The binding site on this type II toxin-antitoxin system VapC family toxin, from Spirosomataceae, poses a problem of mixed chemistry. Its largely helical surface sets greasy side chains beside acidic and basic ones, so a binder must cover the former without stranding the latter away from water. Every structure and outcome here comes from computer modelling, and none has been checked by experiment.

Target sequence: MNGSKYFLDTNAITALLQGKDNLVNVLKNASWIGISIINQLEFLANPNLKEEDITIFQSFLDRIEVIGLGNDNKDLLSLTLEIRKRNKLKLPDSIIAASAIYHKSILITNDFAFDNIKSLKVIRSQK

Starting binder, a nanobody: DVQLVESGGGLVQPGGSLRLSCAASESKAFDQNIAWYRQGPGEQRELVAVIMPVIGTFYADSVKGRFTISRDNAKNMVYLLMSNLRPEDTAVYYCNRLYAEPWGQGTQVTVSS

Predicted structure:
């Protein structure tokens, strides 16, 4: 498979689990799918999740890569700080953007905060 | 809109097998997350299995290892193959897009000793 690599923001994870047609079609041929640990935490922090949602999400986590951020990856740390400074992004968004760039992946999100970030390709999770 | 219709229910002995079918009016339906649910007498509806194009398959713990969900895109069908059936599997079984409403009529499965 010569599919693209994708990185999912939290709203894209939700859209995928809801079965949004455009997102399913984009991702079914992906060569790699990743999320940040930030996205995992944001999804699980939703107080309205049902037990079945959490269980399906865990099944999803088993099939994708969850990207952390530790002191052992100084290139990713540096990229995160550069993106934050240049774009005046909040730190969680900077981690997400940097992780997507570092892994040479297309970020799927509905958040306009990621628009016009250099080296980051963005597509919408809806419409 | 896609309409999903369940079929294949019936009476079966414990330990038996049965295959349920979920037919769609449009082939596009099975590019989506398709779920089987069941509702036993006096019980709440519960999720049994899901087939998801990107994510794969999910099974409730109560049926894992005994039930298999599958898709045949050429026939516009999703199936639930139920093996080693137990009396507690007795329920009306429904297929639908995951999280969607409204529900169809369902198909009755009765496992009787």
């Amino acid at each position: 498979m010569n599919g693209s690599k994708y990185f999912l923001d939290t709203n894209a994870i939700t859209a995928l689990l809801q079965g949004k047609d455009n997102l399913v079609n984009v991702l079914k041929n992906a060569s790699w799918i990743g999320i940040s640990i930030i996205n995992q935490l944001e999804f699980l922090a939703n107080p309205n999740l049902k037990e079945e949602d959490i269980t399906i999400f865990q099944s999803f986590l088993d099939r994708i890569e969850v990207i952390g951020l530790g002191n052992d990856n100084k290139d990713l740390l540096s990229l995160t700080l550069e993106i934050r400074k240049r774009n005046k992004l909040k730190l969680p968004d900077s981690i997400i953007a940097a992780s997507a760039i570092y892994h040479k992946s297309i970020l799927i999100t509905n958040d306009f905060a990621f628009d016009n970030i250099k080296s980051l390709k963005v597509i919408r999770s809806q419409k | 809109d896609v309409q999903l219709v369940e079929s294949g229910g019936g009476l079966v002995q414990p330990g038996g097998s049965l295959r349920l079918s979920c037919a769609a009016s449009e082939s596009k339906a099975f590019d989506q997350n398709i779920a089987w649910y069941r509702q036993g007498p006096g019980e709440q509806r519960e999720l049994v299995a899901v087939i998801m194009p990107v994510i794969g398959t999910f099974y409730a713990d109560s049926v894992k290892g005994r039930f298999t969900i599958s898709r045949d895109n050429a026939k516009n069908m999703v199936y639930l193959l139920m093996s080693n059936l137990r009396p507690e599997d007795t329920a009306v079984y429904y297929c639908n897009r995951l999280y969607a409403e409204p529900w169809g009529q369902g198909t009755q499965v009765t496992v009787s000793s």

Residues are numbered sequentially along each chain, not by an antibody scheme. In the starting model, the binder's CDR2 loop lies across the target's Leu16, Val24, Leu27, Ile56 and Phe60, while CDR1 reaches Asp21 and CDR3 reaches Asp53. Each candidate mutates the current lead, the best design so far, and is compared with it.

## V54L

If the binder carried V54L, would its predicted binding get stronger?

Prediction: No, it would weaken. Val54 in CDR2 nestles among the target's Leu16, Val24, Leu27 and Lys28. With leucine the binder has no reliable placement, perhaps because the longer side chain overfills this space.

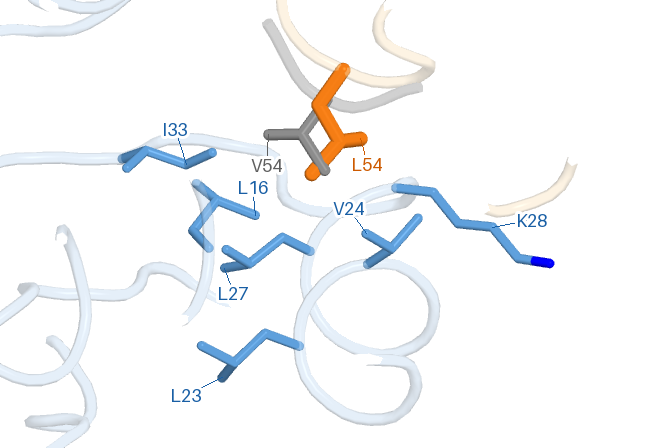
V54L near target Leu16, Val24, Leu27 and Lys28, with the old side chain gray, the new one orange and target residues blue. Each close-up shows one of several predicted models, with close polar atoms joined by dashes; the discussion ignores those that don't recur across predictions.

## Q32S

Is it true that the Q32S candidate is modelled to bind more poorly?

Prediction: No, binding is comparable. Gln32 in CDR1 hydrogen-bonds to the target's Asp21, whereas the shorter serine only grazes Gly19. That bond seems to contribute little, and the lead stays.

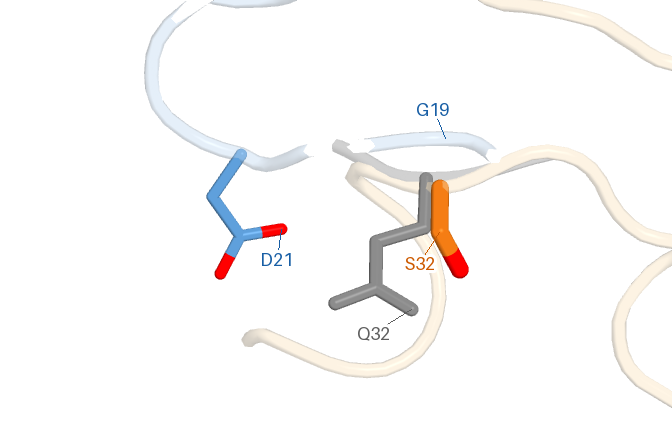
Q32S beside target Gly19 and Asp21.

## P53G

How does P53G compare with the current lead in predicted affinity?

Prediction: It falls far short. Pro53 in CDR2 rests on the target's Val24, and with glycine the complex becomes uncertain. Losing that nonpolar contact and loosening the loop could both matter.

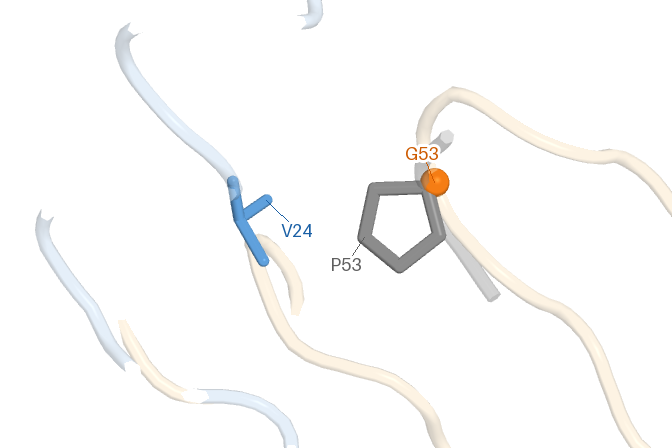
P53G beside target Val24.

## K28S/Q32Y/N33D

Would K28S/Q32Y/N33D disrupt modelled binding?

Prediction: Yes, severely. In the binder's CDR1, Lys28 has no steady contact, Gln32 bonds to the target's Asp21, and Asn33 hydrogen-bonds to the backbone of Leu16 and Leu17. No dependable arrangement emerges for the candidate, and the blame cannot be divided.

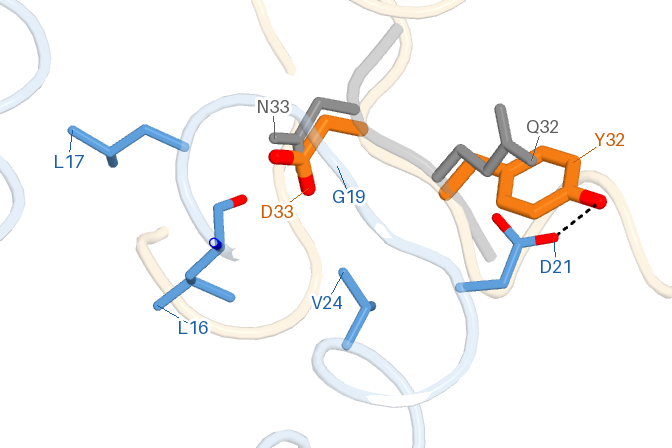
Q32Y and N33D near target Leu16, Leu17 and Asp21.

## V54S/I55F/L98R

What is the expected effect of V54S/I55F/L98R?

Prediction: Much weaker binding. Val54 loses its nonpolar character, Ile55 grows bulkier where it meets the target's Leu16, Ser59 and Phe60, and CDR3's Leu98 becomes charged beside the target's Ile56. Any of these might explain why the model cannot settle on a complex.

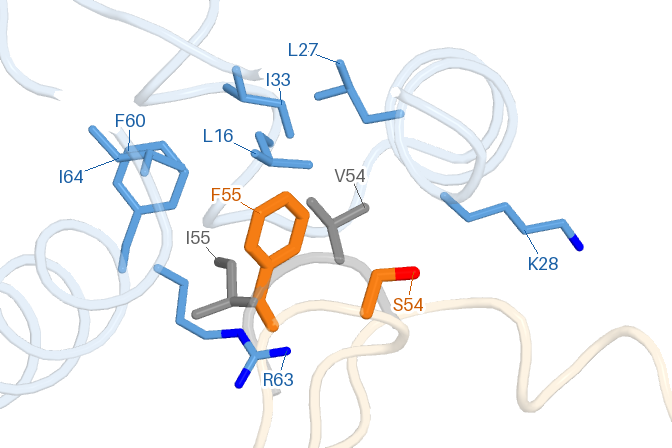
V54S and I55F near target Leu16, Leu27 and Phe60.

## F58V

Would F58V strengthen predicted binding?

Prediction: Yes, greatly. Phe58 in CDR2 lies against the target's Thr55 and Ile56; valine keeps both and adds Ser59. The compact side chain may let the binder sit closer to this helix. This candidate becomes the current lead.

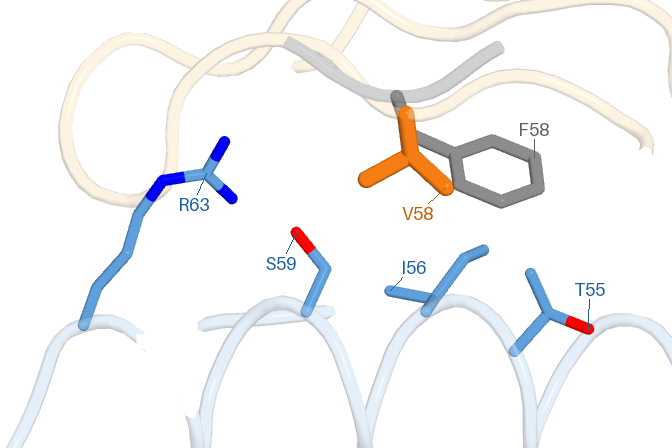
F58V against target Thr55, Ile56 and Ser59.

## D31E/G56S/L98D

Should we expect D31E/G56S/L98D to bind more poorly than the new lead?

Prediction: Yes, far more poorly. The binder's Asp31 forms a salt bridge with the target's Lys28, Gly56 brushes Arg63, and Leu98 covers Ile56. The candidate's position is unresolved. An acid beside greasy Ile56 is a plausible cost, but it is not tested alone.

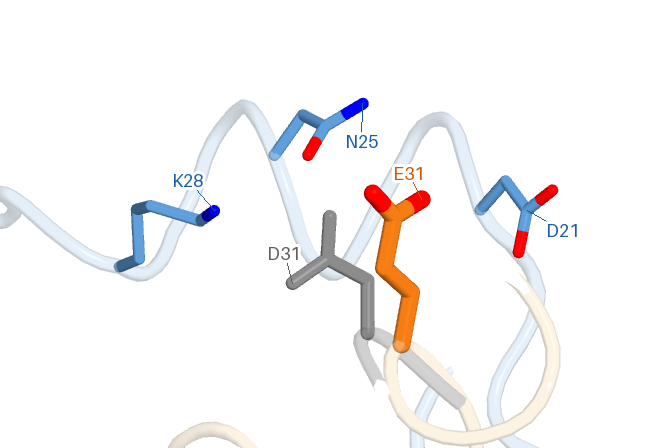
D31E near target Asp21, Asn25 and Lys28.

## P53A/I55M/G56E

Where does P53A/I55M/G56E stand in computed affinity?

Prediction: Far below the lead. In CDR2, Ala53 hardly reaches the target's Val24. Met55 keeps Phe60 and adds Leu16 and Leu17, but lacks isoleucine's backbone hydrogen bond to Arg63. Glu56 trades a light touch on Arg63 for a backbone hydrogen bond to Ser59. New contacts need not make up for old ones.

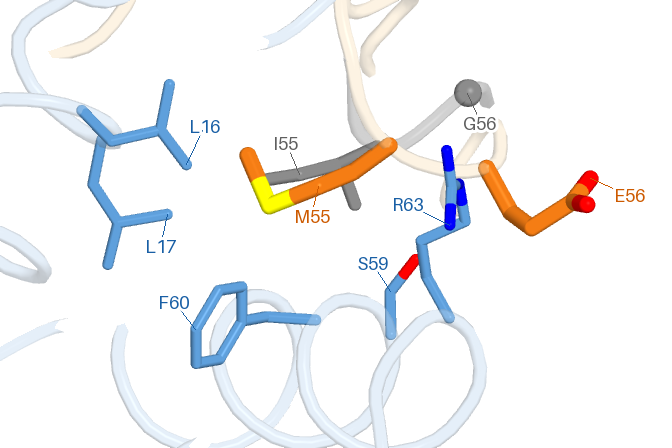
I55M and G56E near target Leu16, Leu17, Ser59, Phe60 and Arg63.

## K28T/F30E/Q32K

Would K28T/F30E/Q32K disturb predicted binding?

Prediction: No, it enhances binding. Binder positions 28 and 30 make no steady contact before or after. Gln32, which in this lead only skims the target's Gly19 and Asp21, becomes a lysine that forms a salt bridge with Asp21. That pairing is the likeliest explanation, though it is not isolated. All three mutations carry forward.

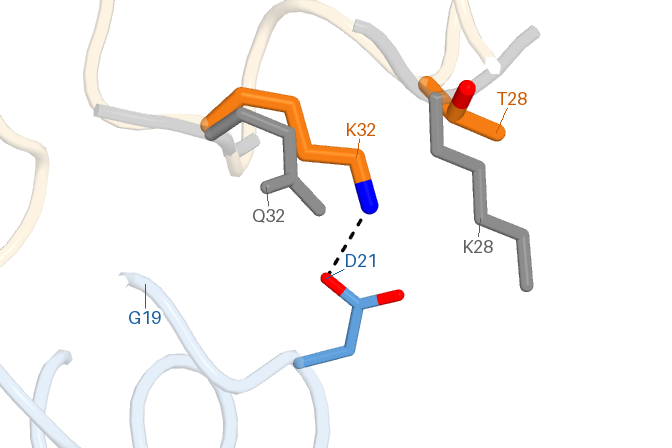
K28T and Q32K, with target Gly19 and Asp21.

## T57P

What should T57P do to binding?

Prediction: It is expected to enhance it. Thr57 in CDR2 only brushes the target's Ser59, while Pro57 makes a backbone hydrogen bond to Arg63. The binder's Met52 gains Leu17 and Tyr99 gains Glu52, although Asn33 loses Leu16, Ile55 loses Ser59 and Tyr99 loses Leu17. The interface appears to resettle, and Pro57 joins the lead.

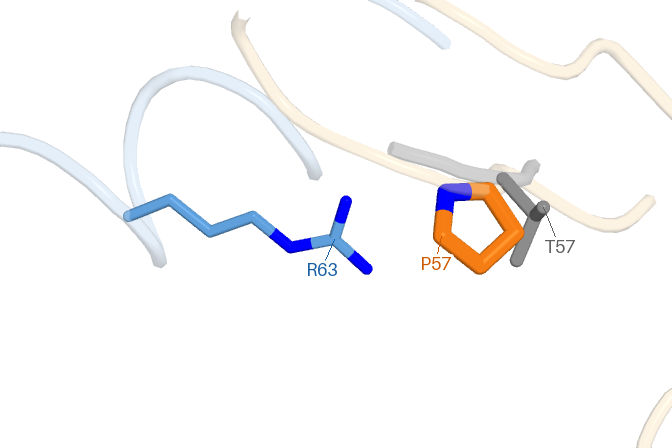
T57P beside target Arg63.

## N33D/P53V/Y99K

With N33D/P53V/Y99K, would modelled binding get stronger?

Prediction: Yes, it would. In CDR3, Tyr99 contacts the target's Gln18, Glu52 and Asp53; lysine instead forms salt bridges with both acids. Val53 keeps Val24 and picks up the target's Lys28, which Val54 releases. Asp33 gives up a hydrogen bond to the Leu17 backbone for faint contacts, while the binder's Arg97 gains a salt bridge with Asp21.

Better charge matching probably helps, but the credit stays with the set, which becomes the lead. N33D also appears in an earlier losing candidate, so a group's result is no verdict on each member.

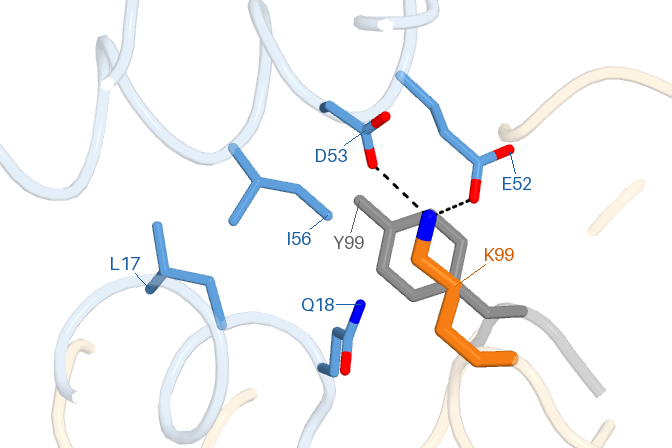
Y99K near target Gln18, Glu52 and Asp53.

## P57Q

Is P57Q computed to bind more poorly than the current lead?

Prediction: No, about equally well. Gln57 keeps the backbone hydrogen bond to the target's Arg63, and the binder's Lys99 adds contact with Gln18. The proline ring seems unnecessary for that bond, though the lead retains it.

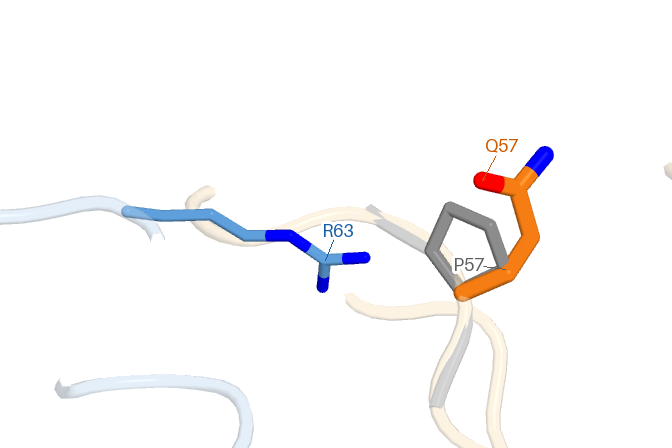
P57Q beside target Arg63.

## V53L/G56W/L98H

How does V53L/G56W/L98H compare in expected affinity?

Prediction: It falls well short, by a large margin. Leu53 reaches the target's Leu16 and Leu27, which Val54 loses. Trp56, replacing glycine, spreads over Ser59, Phe60 and Arg63, while Ile55 loses Phe60. His98 only grazes Ile56, which leucine covers. The larger residues seem to displace their neighbours from useful contacts.

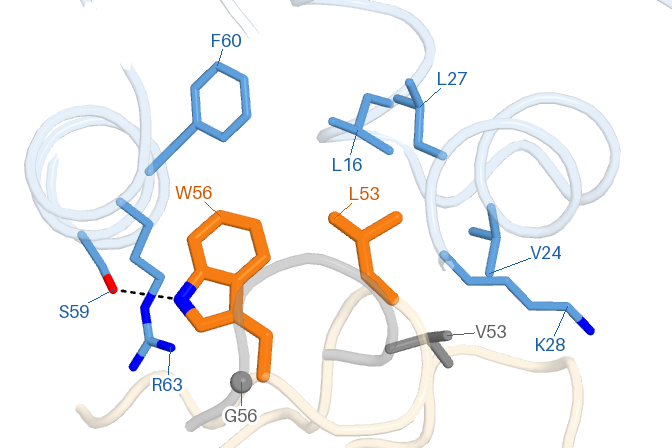
V53L and G56W near target Leu16, Val24, Leu27, Ser59, Phe60 and Arg63.

## P57S

Would P57S disrupt binding in the model?

Prediction: No, it looks undisturbed. Ser57 also keeps the backbone bond to the target's Arg63, while Lys99 gains Gln18 and Val53 loses Lys28. Proline, glutamine and serine perform alike, suggesting that the backbone matters most here, although why threonine does not make the bond is unclear. The lead is unchanged.

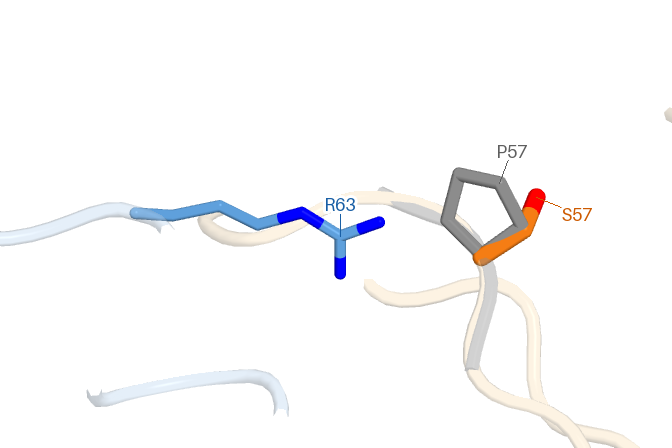
P57S beside target Arg63.

## G56T

What effect is expected from G56T?

Prediction: Diminished binding. Threonine presses on the target's Arg63, which Gly56 scarcely meets. The binder's Ile55 now leans on Arg63 but loses its backbone hydrogen bond to it, while Val50 loses Ile56 and Met52 loses Leu17. A side chain here probably pushes CDR2 out of position.

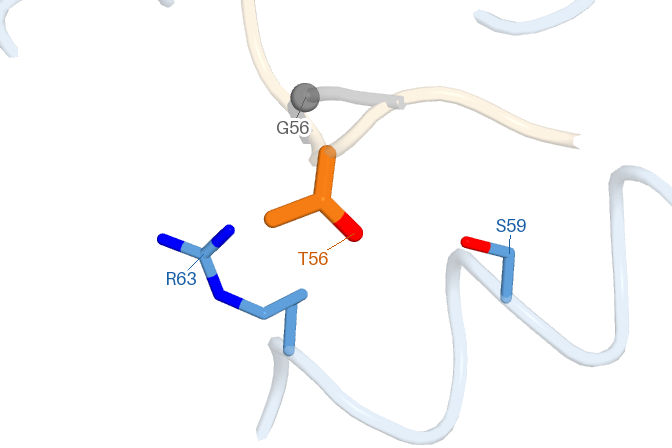
G56T near target Ser59 and Arg63.

## V53Y

If the binder carried V53Y, would predicted binding improve?

Prediction: No, it would weaken sharply. Tyrosine touches the target's Val24 and Lys28 just as valine does, so the contacts do not explain the drop. The ring may simply be too large for this part of CDR2.

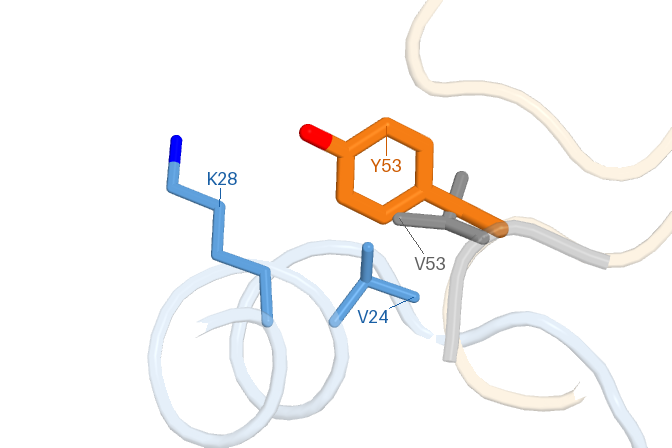
V53Y against target Val24 and Lys28.

## L98G

Is it true that L98G lowers modelled affinity?

Prediction: Yes, it does. Glycine abandons leucine's contact with the target's Ile56, and the adjacent Lys99 loses its salt bridge with Asp53. Leu98 may both cover a greasy spot and steady CDR3.

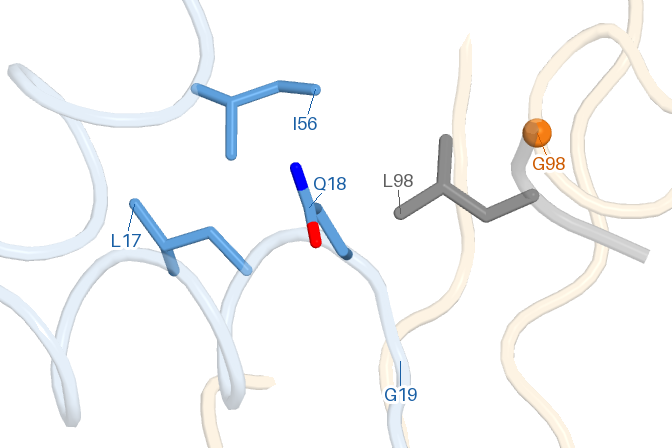
L98G near target Leu17, Gln18 and Ile56.

## D33P

How does D33P measure up in predicted affinity?

Prediction: It trails the lead by far. Asp33 lightly touches the target's Leu16, Gly19 and Val24, whereas proline sits on Gly19. The binder's Arg97 loses its salt bridge with Asp21, Lys99 loses Glu52, and Val53 loses Lys28. A rigid residue in CDR1 seems to shift contacts in the other loops.

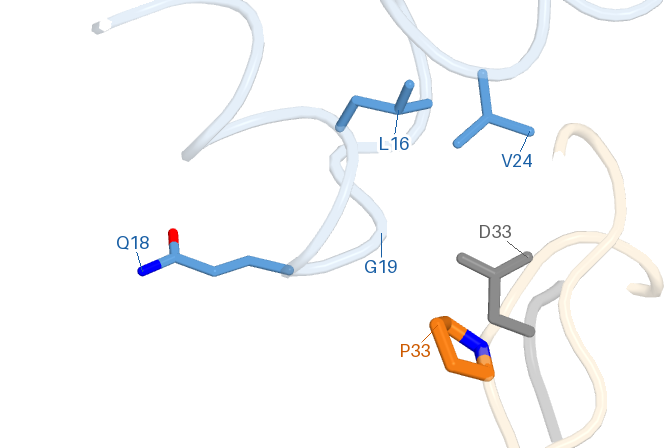
D33P near target Leu16, Gly19 and Val24.

## D31P/V50L/L98I

Would D31P/V50L/L98I disrupt computed binding?

Prediction: Yes, it weakens. Pro31 forfeits the salt bridge with the target's Lys28, though the binder's Glu30 takes it over. Leu50 in CDR2 keeps valine's contact with Ile56, but Ile98 leaves Ile56 for Gln18. That departure echoes L98G, although these mutations cannot be judged separately.

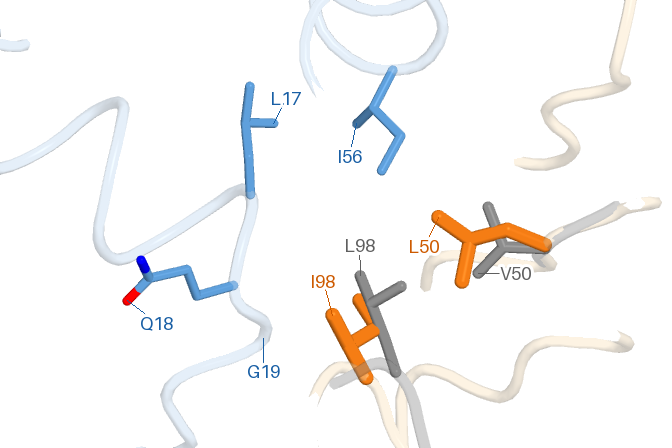
V50L and L98I near target Gln18 and Ile56.

## What this target asks of a binder

The best design carries K28T/F30E/Q32K/N33D/P53V/T57P/F58V/Y99K. It is predicted to bind far better than the start, with a confidently modelled interface.

Final sequence: DVQLVESGGGLVQPGGSLRLSCAASESTAEDKDIAWYRQGPGEQRELVAVIMVVIGPVYADSVKGRFTISRDNAKNMVYLLMSNLRPEDTAVYYCNRLKAEPWGQGTQVTVSS

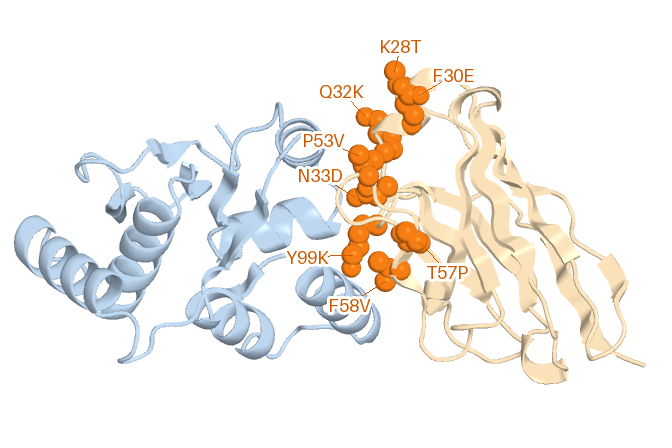
The final complex, with the target pale blue, the binder pale orange and side chains that differ from the start as orange spheres.

The predictions favor a centre of modestly sized nonpolar side chains. The binder's Leu47, Val50, Met52, Val58 and Leu98 surround the target's Ile56, with valine in place of phenylalanine at 58 giving the largest gain. The binder's Val53 covers Val24, Val54 covers Leu16 and Leu27, and Ile55 covers Phe60. The backbone at binder positions 55 and 57 holds the target's Arg63, and position 57 accepts proline, glutamine or serine.

Around this centre, the favored designs match charges: binder Asp31 with target Lys28, Lys32 and Arg97 with Asp21, and Lys99 with Glu52 and Asp53. Framework Tyr37 also hydrogen-bonds to Glu52. The two new lysines arrive with other mutations, so their individual value is inferred.

In the binder, the predictions argue against glycine or tyrosine at 53, leucine at 54, proline at 33, and replacing Gly56 or Leu98. They favor a close fit over added bulk, with complementary charges at the rim.